Nanobody recognition of a RelE/ParE family toxin

A surface that mixes nonpolar side chains with carboxylates poses a chemical problem: a binder gains by shielding the former from water, but pays for desolvating the latter unless it supplies polar partners. The target here, a type II toxin-antitoxin system RelE/ParE family toxin from Planctomycetota, presents such a site on its helices and an adjoining strand. The binder is a 124-residue nanobody. All structures and binding outcomes described here are computational predictions, not measurements.

Target sequence: MAQLRWSLQAAQDLEDICEFLARNSPQFACVFAQRAMTIIESIPDQPRLGSIVPEYNRPELRERLLYNYRIIYRLHGETVQIVTITHGARLLASDLLSEDG

Starting nanobody: QVQLVESGGGLVQPGGSLRLSCAASGFTDNIGTMGWFRQDPGKEREFVAALDLRDGSTAYADSVKGRFTISRDNAKNTLYLQMNNPKPEDTAVYYCARSIGRLRRLLFRLFLYWGQGTQVTVSS

Predicted complex (target, then binder):
Amino acid sequence: MAQLRWSLQAAQDLEDICEFLARNSPQFACVFAQRAMTIIESIPDQPRLGSIVPEYNRPELRERLLYNYRIIYRLHGETVQIVTITHGARLLASDLLSEDG
Amino acid sequence: QVQLVESGGGLVQPGGSLRLSCAASGFTDNIGTMGWFRQDPGKEREFVAALDLRDGSTAYADSVKGRFTISRDNAKNTLYLQMNNPKPEDTAVYYCARSIGRLRRLLFRLFLYWGQGTQVTVSS
């Protein structure tokens, strides 16, 4: 089982998304946060279950979908790093393969 | 995986002091918040104190402000609760917990990691 690690960016993204969603529905923000954490905590069990991110087409950069959001993570040895959580229409930054936190 | 193990509970006299420890393993990042909760038999767990792992900011329940202090040893990945001047109503099982959310933001309320608890008994 791989080790789960959060980037600072991904943690911030989840907080920002939850607060954005809560403006219209605090209950949905709670459901979103709970489902996001369920998906994320399951990734180490089957790290290659998520699809390869098509923008980069690299086998170590994967995604899981939650509603209109992409949970993007990177595989490196025994580690799964949650890189960012972003809306499906948003362009990904060119530095996602960077190991900066 | 993430494990939280409490220690340091026991019997303490009113006006004395006790320090609880929570040894954390399975993560090394400084993401989110750690905290202490407590539970009387038959009641819901109640918040006691929390410490944001990123910036060190803290929060306390009104019932413990000025008496309890939360702190952290980064080198040992250990959270502490210093309980000064405990009262009989502080008797409870104390739990260490972790959230991925920042203190005082919405995600903070989602605590997914819990310890097994340590009993604190304040004699009358």

Residues are numbered sequentially along each chain, not by an antibody convention. Initially, the nanobody's Ile31, in CDR1, rests against the toxin's Trp6, Leu8 and Ala11, while CDR3 reaches from Trp6 across the helices to Glu41. Each mutant is compared with the parent sequence, meaning the best design up to that point. Replaced residues always belong to the nanobody, and the residues they contact belong to the toxin.

(1) The first mutant has leucine in place of Arg54, a CDR2 residue that grazes Leu8, and phenylalanine in place of Leu112, which lies against Met37 from CDR3. It is predicted to improve binding and becomes the parent sequence. Leu54 remains marginal and Phe112 has no persistent contact, but the nanobody's Phe111 now covers Met37, and its Leu110 moves from Gln34 to Cys30. The benefit may come from this rearrangement, though neither replacement can be credited alone.

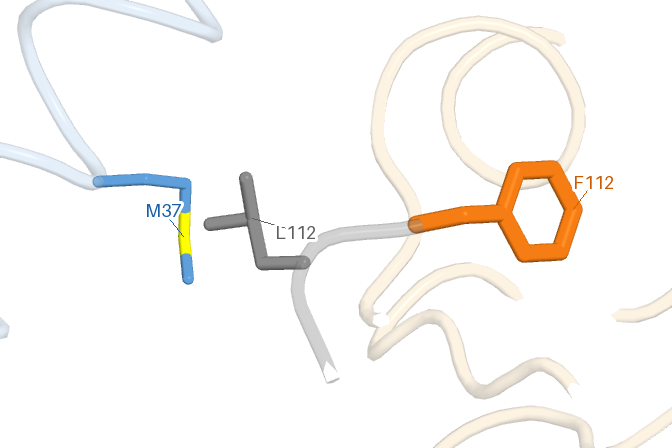
Phenylalanine in place of Leu112 near Met37, with the old side chain in gray, the new one in orange and toxin residues in blue. Throughout, dashed lines are the polar contacts of just the one model drawn; the text follows the consensus of the predictions, so the two can differ.

(2) Tyrosine is put in place of Arg105, which forms salt bridges with Glu15, Asp16 and Glu19, and glutamate in place of Phe111, which covers Met37. The pair is predicted to destabilize the complex severely, and no reliable pose emerges. Removing a positive charge and adding a negative one plausibly suits this acidic site poorly.

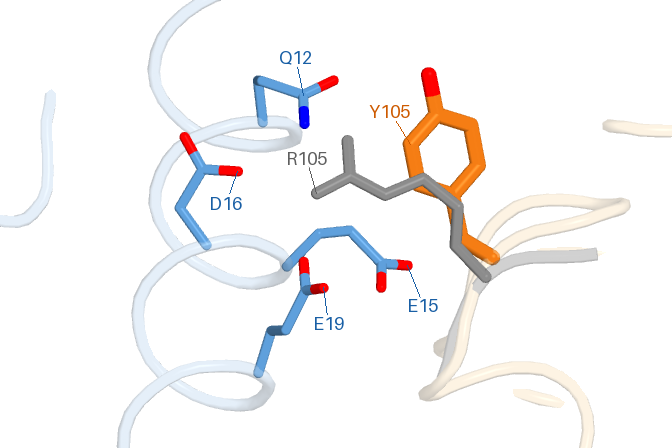
Tyrosine in place of Arg105, beside Gln12, Glu15, Asp16 and Glu19.

(3) This mutant carries leucine in place of Phe108 and valine in place of Arg109, CDR3 residues with no lasting toxin contact. The complex is predicted to be stabilized, and both replacements are carried forward. Leu108 stays off the interface, whereas Val109 settles against Cys18, Cys30 and Ala33, a nonpolar patch that probably suits a compact hydrocarbon. Other nanobody residues shift as well: Ile100 gains Ala11, Leu110 takes over Leu14 from Leu107, and Leu107 takes over Glu19 from Leu106.

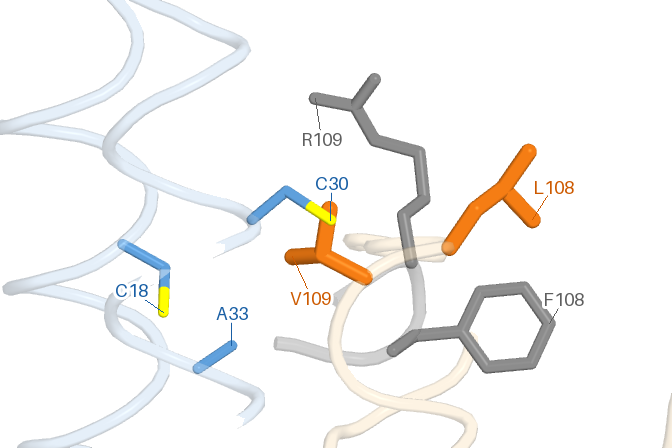
Valine in place of Arg109 and leucine in place of Phe108, with Cys18, Cys30 and Ala33, the old binder being superimposed on the new pose.

(4) Arginine returns in place of Val109, which touches Cys18, Cys30 and Ala33, and leucine in place of Phe112, which by now lies against Met37 and Glu41. Predicted binding is essentially unchanged, so the parent sequence stays. Arg109 reaches Ala29 and Cys30, and Leu112 meets Ala33, Gln34 and Met37. In the nanobody's CDR1, Asp29 gains a hydrogen bond to the Trp6 backbone while Ile31 loses Ser7. Gains and losses may cancel, and valine does not appear indispensable.

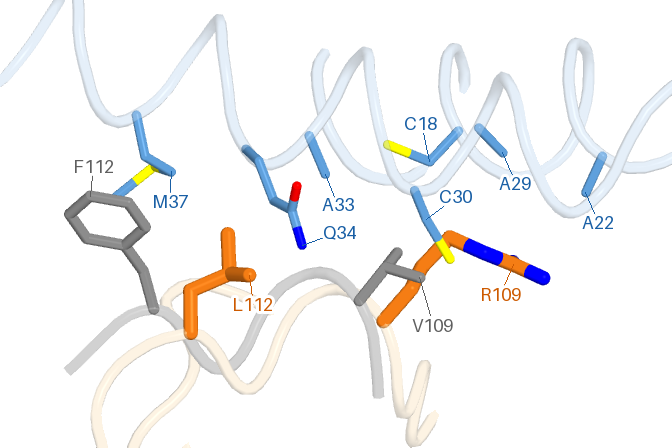
Arginine in place of Val109 and leucine in place of Phe112, among Cys18, Ala29, Cys30, Ala33, Gln34 and Met37.

(5) The sole replacement is tyrosine in place of Phe112, whose ring contacts Met37 and Glu41. It is predicted to stabilize the complex, and this mutant becomes the parent sequence. Tyr112 keeps both contacts, adds Gln34 and forms a hydrogen bond with Thr38. Since the side chains differ only by a hydroxyl, the likely advantage is a polar attachment that comes without sacrificing aromatic packing.

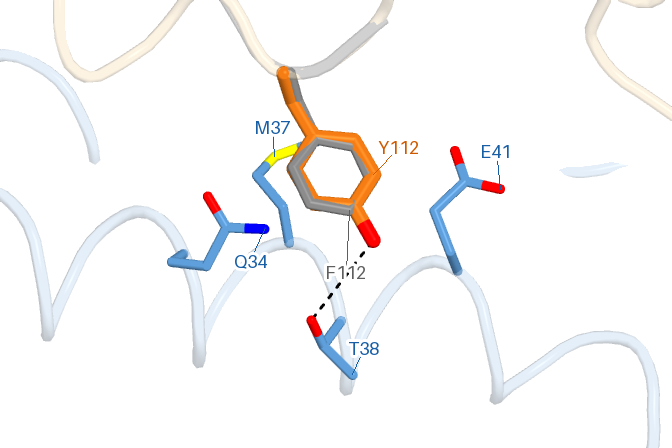
Tyrosine in place of Phe112, with Gln34, Met37, Thr38 and Glu41.

(6) Histidine stands in place of Tyr112, the partner of Gln34, Met37, Thr38 and Glu41, and arginine in place of Tyr113, which lies against Met37 and hydrogen-bonds to Glu41. Together they are predicted to impair binding and are not kept. His112 touches Met37 and hydrogen-bonds to Glu41, with which Arg113 forms a salt bridge. This ion pair apparently cannot repay the reduced packing and the lost bond to Thr38.

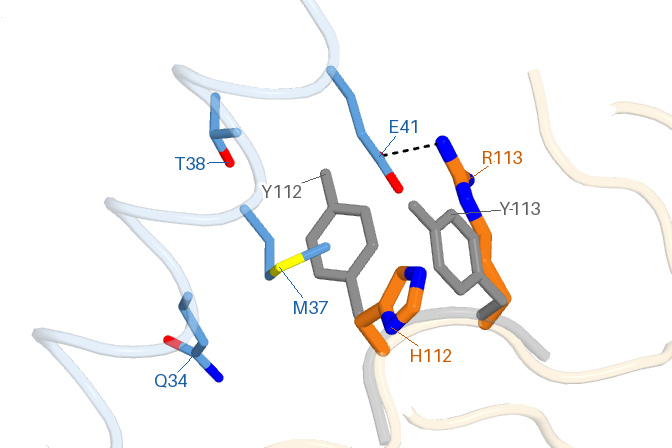
Histidine in place of Tyr112 and arginine in place of Tyr113, near Gln34, Met37, Thr38 and Glu41.

(7) Next come phenylalanine in place of Ile100, which nestles against Trp6, Ala11 and Leu14, and histidine in place of Leu110, which touches Leu14 and Glu15. Binding is predicted to be greatly impaired, leaving no credible pose. The phenyl ring may crowd the interface, or the imidazole may be too polar for Leu14.

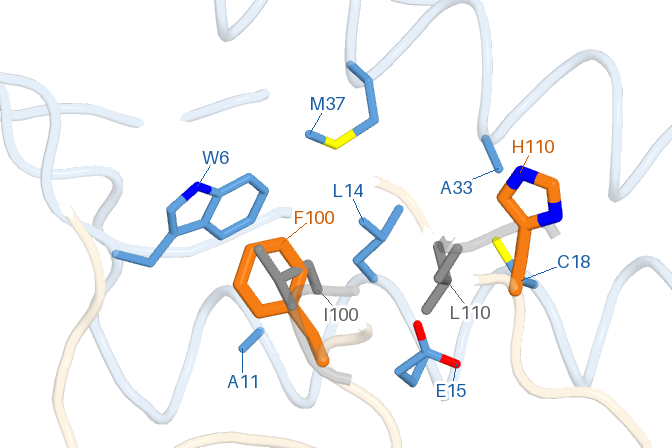
Phenylalanine in place of Ile100 and histidine in place of Leu110, around Trp6, Ala11, Leu14 and Glu15.

(8) The mutant combines tyrosine in place of Leu54, at the fringe of Leu8, with leucine in place of Arg105, the counterion to Glu15, Asp16 and Glu19. A large destabilization is predicted. Tyr54 finds no stable partner, and Leu105 lies against Glu15 and Glu19 without balancing their charge, the probable cause. The nanobody's Val109 also loses Cys18, and its Tyr112 loses the bond to Thr38.

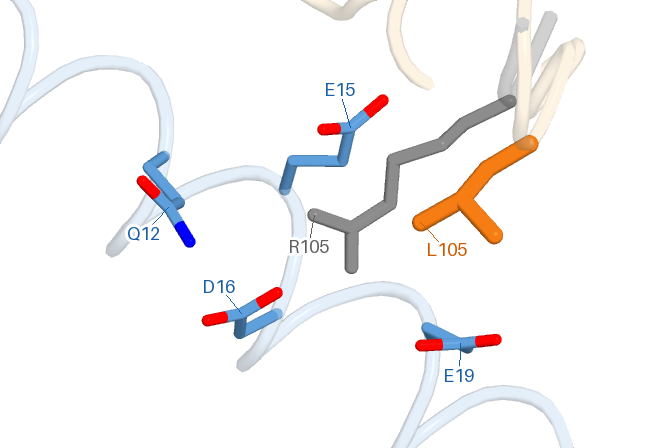
Leucine in place of Arg105, facing Gln12, Glu15, Asp16 and Glu19.

(9) Phenylalanine is introduced in place of Leu110, which rests on Leu14 and Glu15, and threonine in place of Tyr113, which contacts Met37 and Glu41. This combination is predicted to impair binding strongly. Phe110 moves to Cys18 and Ala33, and the neighboring Val109 loses its whole patch, suggesting that the ring displaces it. Thr113 still hydrogen-bonds to Glu41 but lacks the tyrosine's packing, and a new contact between the nanobody's Val2 and Glu41 seems not to compensate.

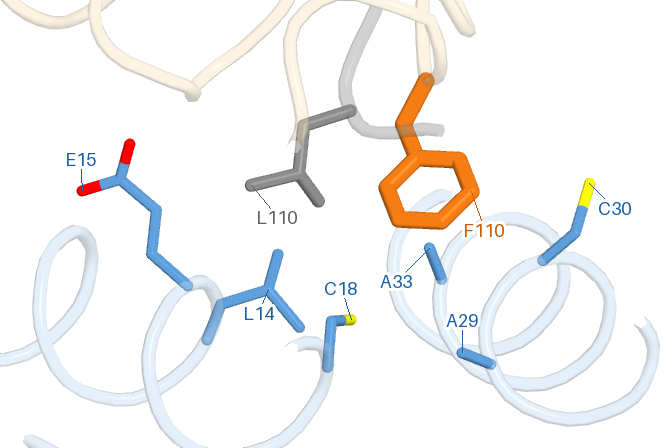
Phenylalanine in place of Leu110, among Leu14, Glu15, Cys18 and Ala33.

(10) In CDR1, lysine goes in place of Thr28, which touches Gln3 and hydrogen-bonds to the Leu4 backbone, and phenylalanine in place of Asp29, which hydrogen-bonds to the Trp6 backbone. The complex is predicted to be heavily destabilized, and its geometry is uncertain. Short polar residues probably fit this strand edge better than long or bulky ones.

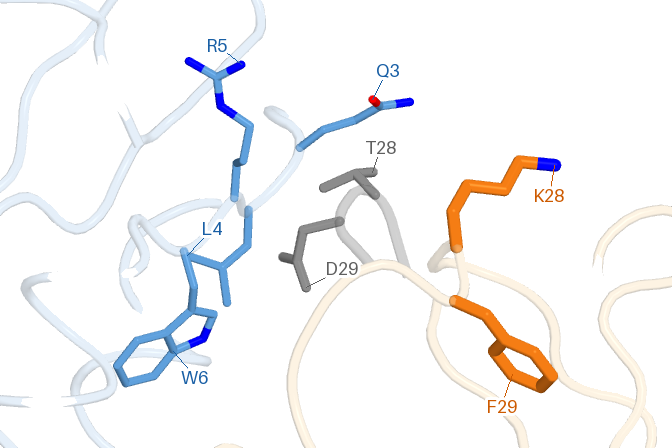
Lysine in place of Thr28 and phenylalanine in place of Asp29, superimposed on the earlier pose beside Gln3, Leu4, Arg5 and Trp6.

(11) Here asparagine appears in place of Asp29, bonded to the Trp6 backbone, and leucine in place of Arg102, whose own backbone bonds to Glu15. The mutant is predicted to impair binding and is set aside. Both hydrogen bonds survive, while Asn29 adds packing with Arg5 and Leu102 with Glu15, so the contacts do not explain the result. Weaker long-range attraction is possible, since each replacement removes a charge near an opposite one.

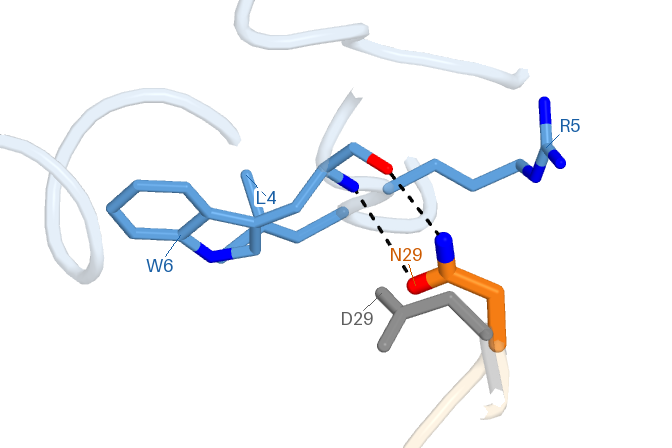
Asparagine in place of Asp29, alongside Leu4, Arg5 and Trp6.

(12) Methionine in place of Thr28, which engages Gln3 and the Leu4 backbone, accompanies tyrosine in place of Arg105, which pairs with Glu15, Asp16 and Glu19. The prediction is a much less stable complex. Met28 merely brushes Arg5, Tyr105 retains only packing with Glu15, and the nanobody's Val109 leaves Cys18. Polar anchors vanish at two separate places, and either loss could be responsible.

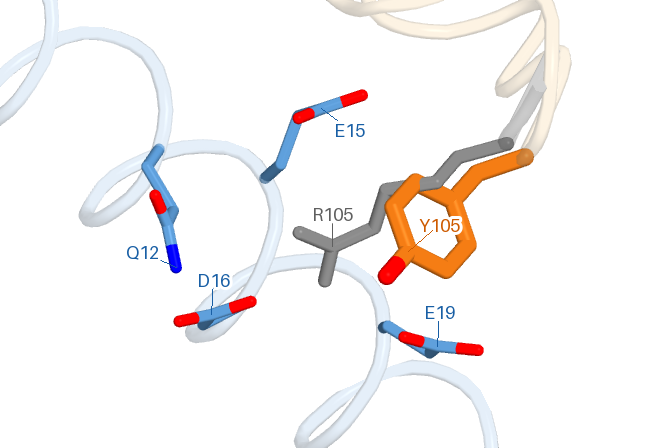
Tyrosine in place of Arg105, shown with Gln12, Glu15, Asp16 and Glu19.

(13) This mutant has arginine in place of Ile100, which packs with Trp6, Ala11 and Leu14, and valine in place of the salt-bridging Arg105. It is predicted to impair binding drastically and yields no dependable pose. Net charge is conserved, which suggests that placement matters: the cation leaves the carboxylates for a nonpolar setting.

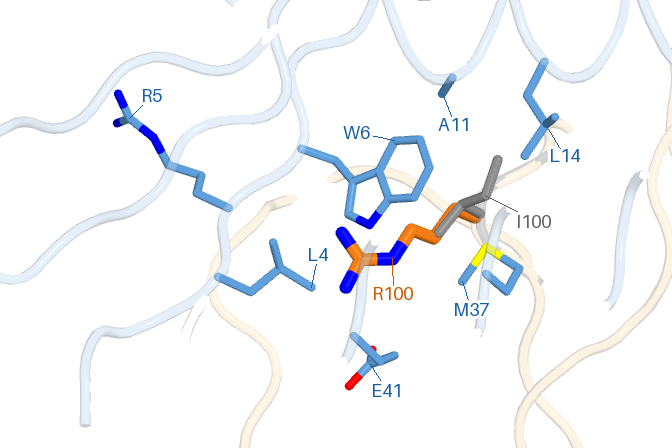
Arginine in place of Ile100, with Trp6, Ala11 and Leu14.

(14) Leucine is set in place of Gly101, which scarcely reaches Glu15, and serine in place of Leu107, which lies across Glu15 and Glu19. Predicted stability falls sharply. Leu101 contacts Leu14 and Glu15, but Ser107 disengages, the nanobody's Ile100 loses Ala11, and its Val109 loses Cys18 and Cys30. Added bulk and lost packing may both disturb the seating of CDR3.

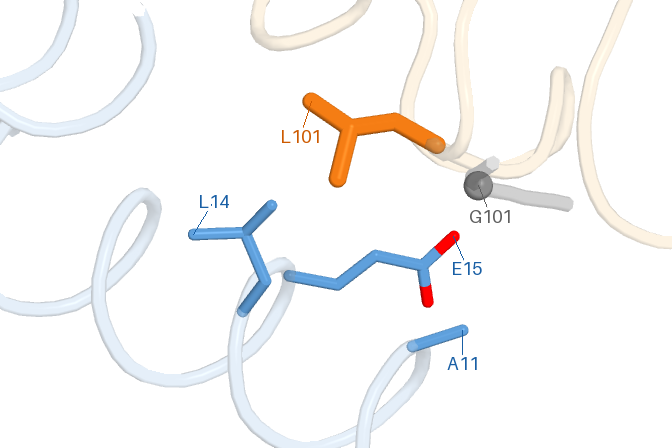
Leucine in place of Gly101, near Ala11, Leu14 and Glu15.

(15) The replacements are tyrosine in place of Arg102, whose backbone bonds to Glu15, and serine in place of Tyr112, which spans Gln34, Met37, Thr38 and Glu41. They are predicted to destabilize the complex greatly, and no trustworthy pose is obtained. Serine keeps a hydroxyl but presumably lacks the necessary reach and surface; losing the arginine's charge may also contribute.

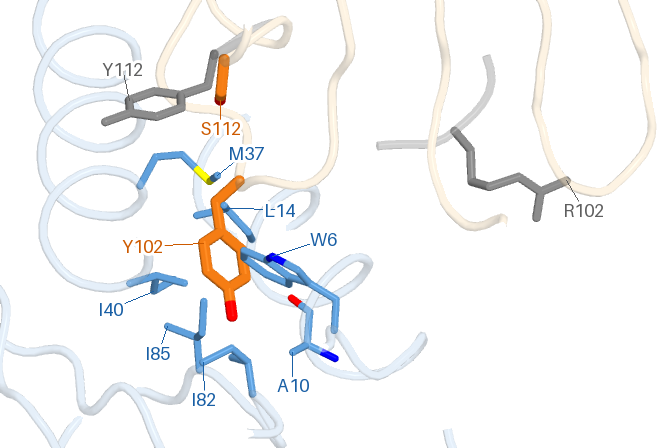
Serine in place of Tyr112 and tyrosine in place of Arg102, superimposed on the earlier pose with Trp6, Leu14 and Met37.

(16) Arginine alone is introduced in place of Leu107, which packs against Glu15 and Glu19. Binding is predicted to be severely impaired. Arg107 makes only glancing contact with Glu19 and forms no salt bridge, while the nanobody's Tyr112 loses Gln34. The leucine probably covers the methylene groups of these glutamates, so an acidic neighbor does not necessarily call for a basic residue.

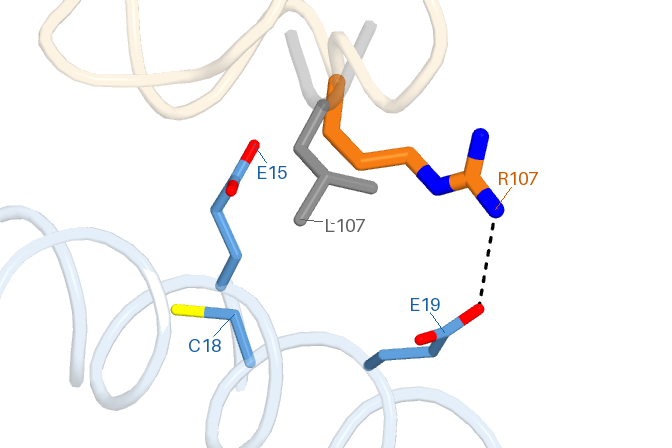
Arginine in place of Leu107, beside Glu15, Cys18 and Glu19.

The best design overall is mutant 5, which differs from the start by Leu54, Leu108, Val109 and Tyr112. It is predicted to bind far better than the starting nanobody, with a confidently modelled interface.

Final nanobody: QVQLVESGGGLVQPGGSLRLSCAASGFTDNIGTMGWFRQDPGKEREFVAALDLLDGSTAYADSVKGRFTISRDNAKNTLYLQMNNPKPEDTAVYYCARSIGRLRRLLLVLFYYWGQGTQVTVSS

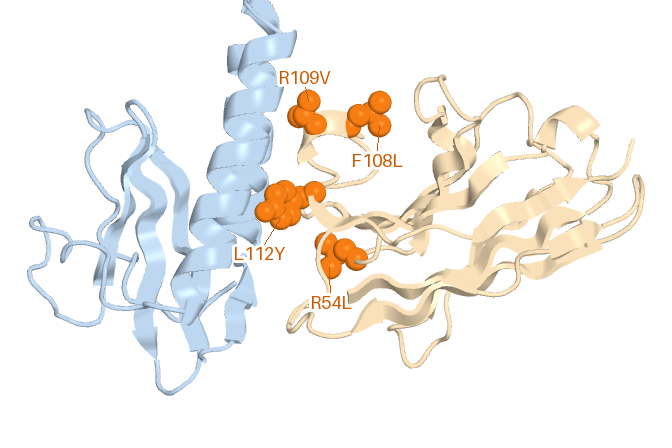
The final complex, with the toxin in pale blue, the nanobody in pale orange and side chains that differ from the start as orange spheres.

The predictions favor a binder that matches each part of this site separately. Short polar residues, Thr28 and Asp29, bond to the toxin's strand backbone, with Ile31 covering Trp6 and Leu8. Aliphatic Ile100 and Leu110 meet the surface around Leu14, and Val109 fits Cys18, Cys30 and Ala33, although that position seems more tolerant. The acidic cluster of Glu15, Asp16 and Glu19 is best served by Arg105 for charge, the Arg102 backbone for hydrogen bonding and Leu107 for packing. Tyr112 and Tyr113 combine aromatic contact at Met37 with hydrogen bonds to Thr38 and Glu41.

The predictions disfavor removing the charge at nanobody position 105, adding one at 100 or 107, enlarging 28, 29 or 101, putting rings at 100 or 110, and shrinking either tyrosine. Most of these inferences rest on paired replacements; only the benefit of tyrosine over phenylalanine at 112 and the cost of arginine at 107 are seen in isolation.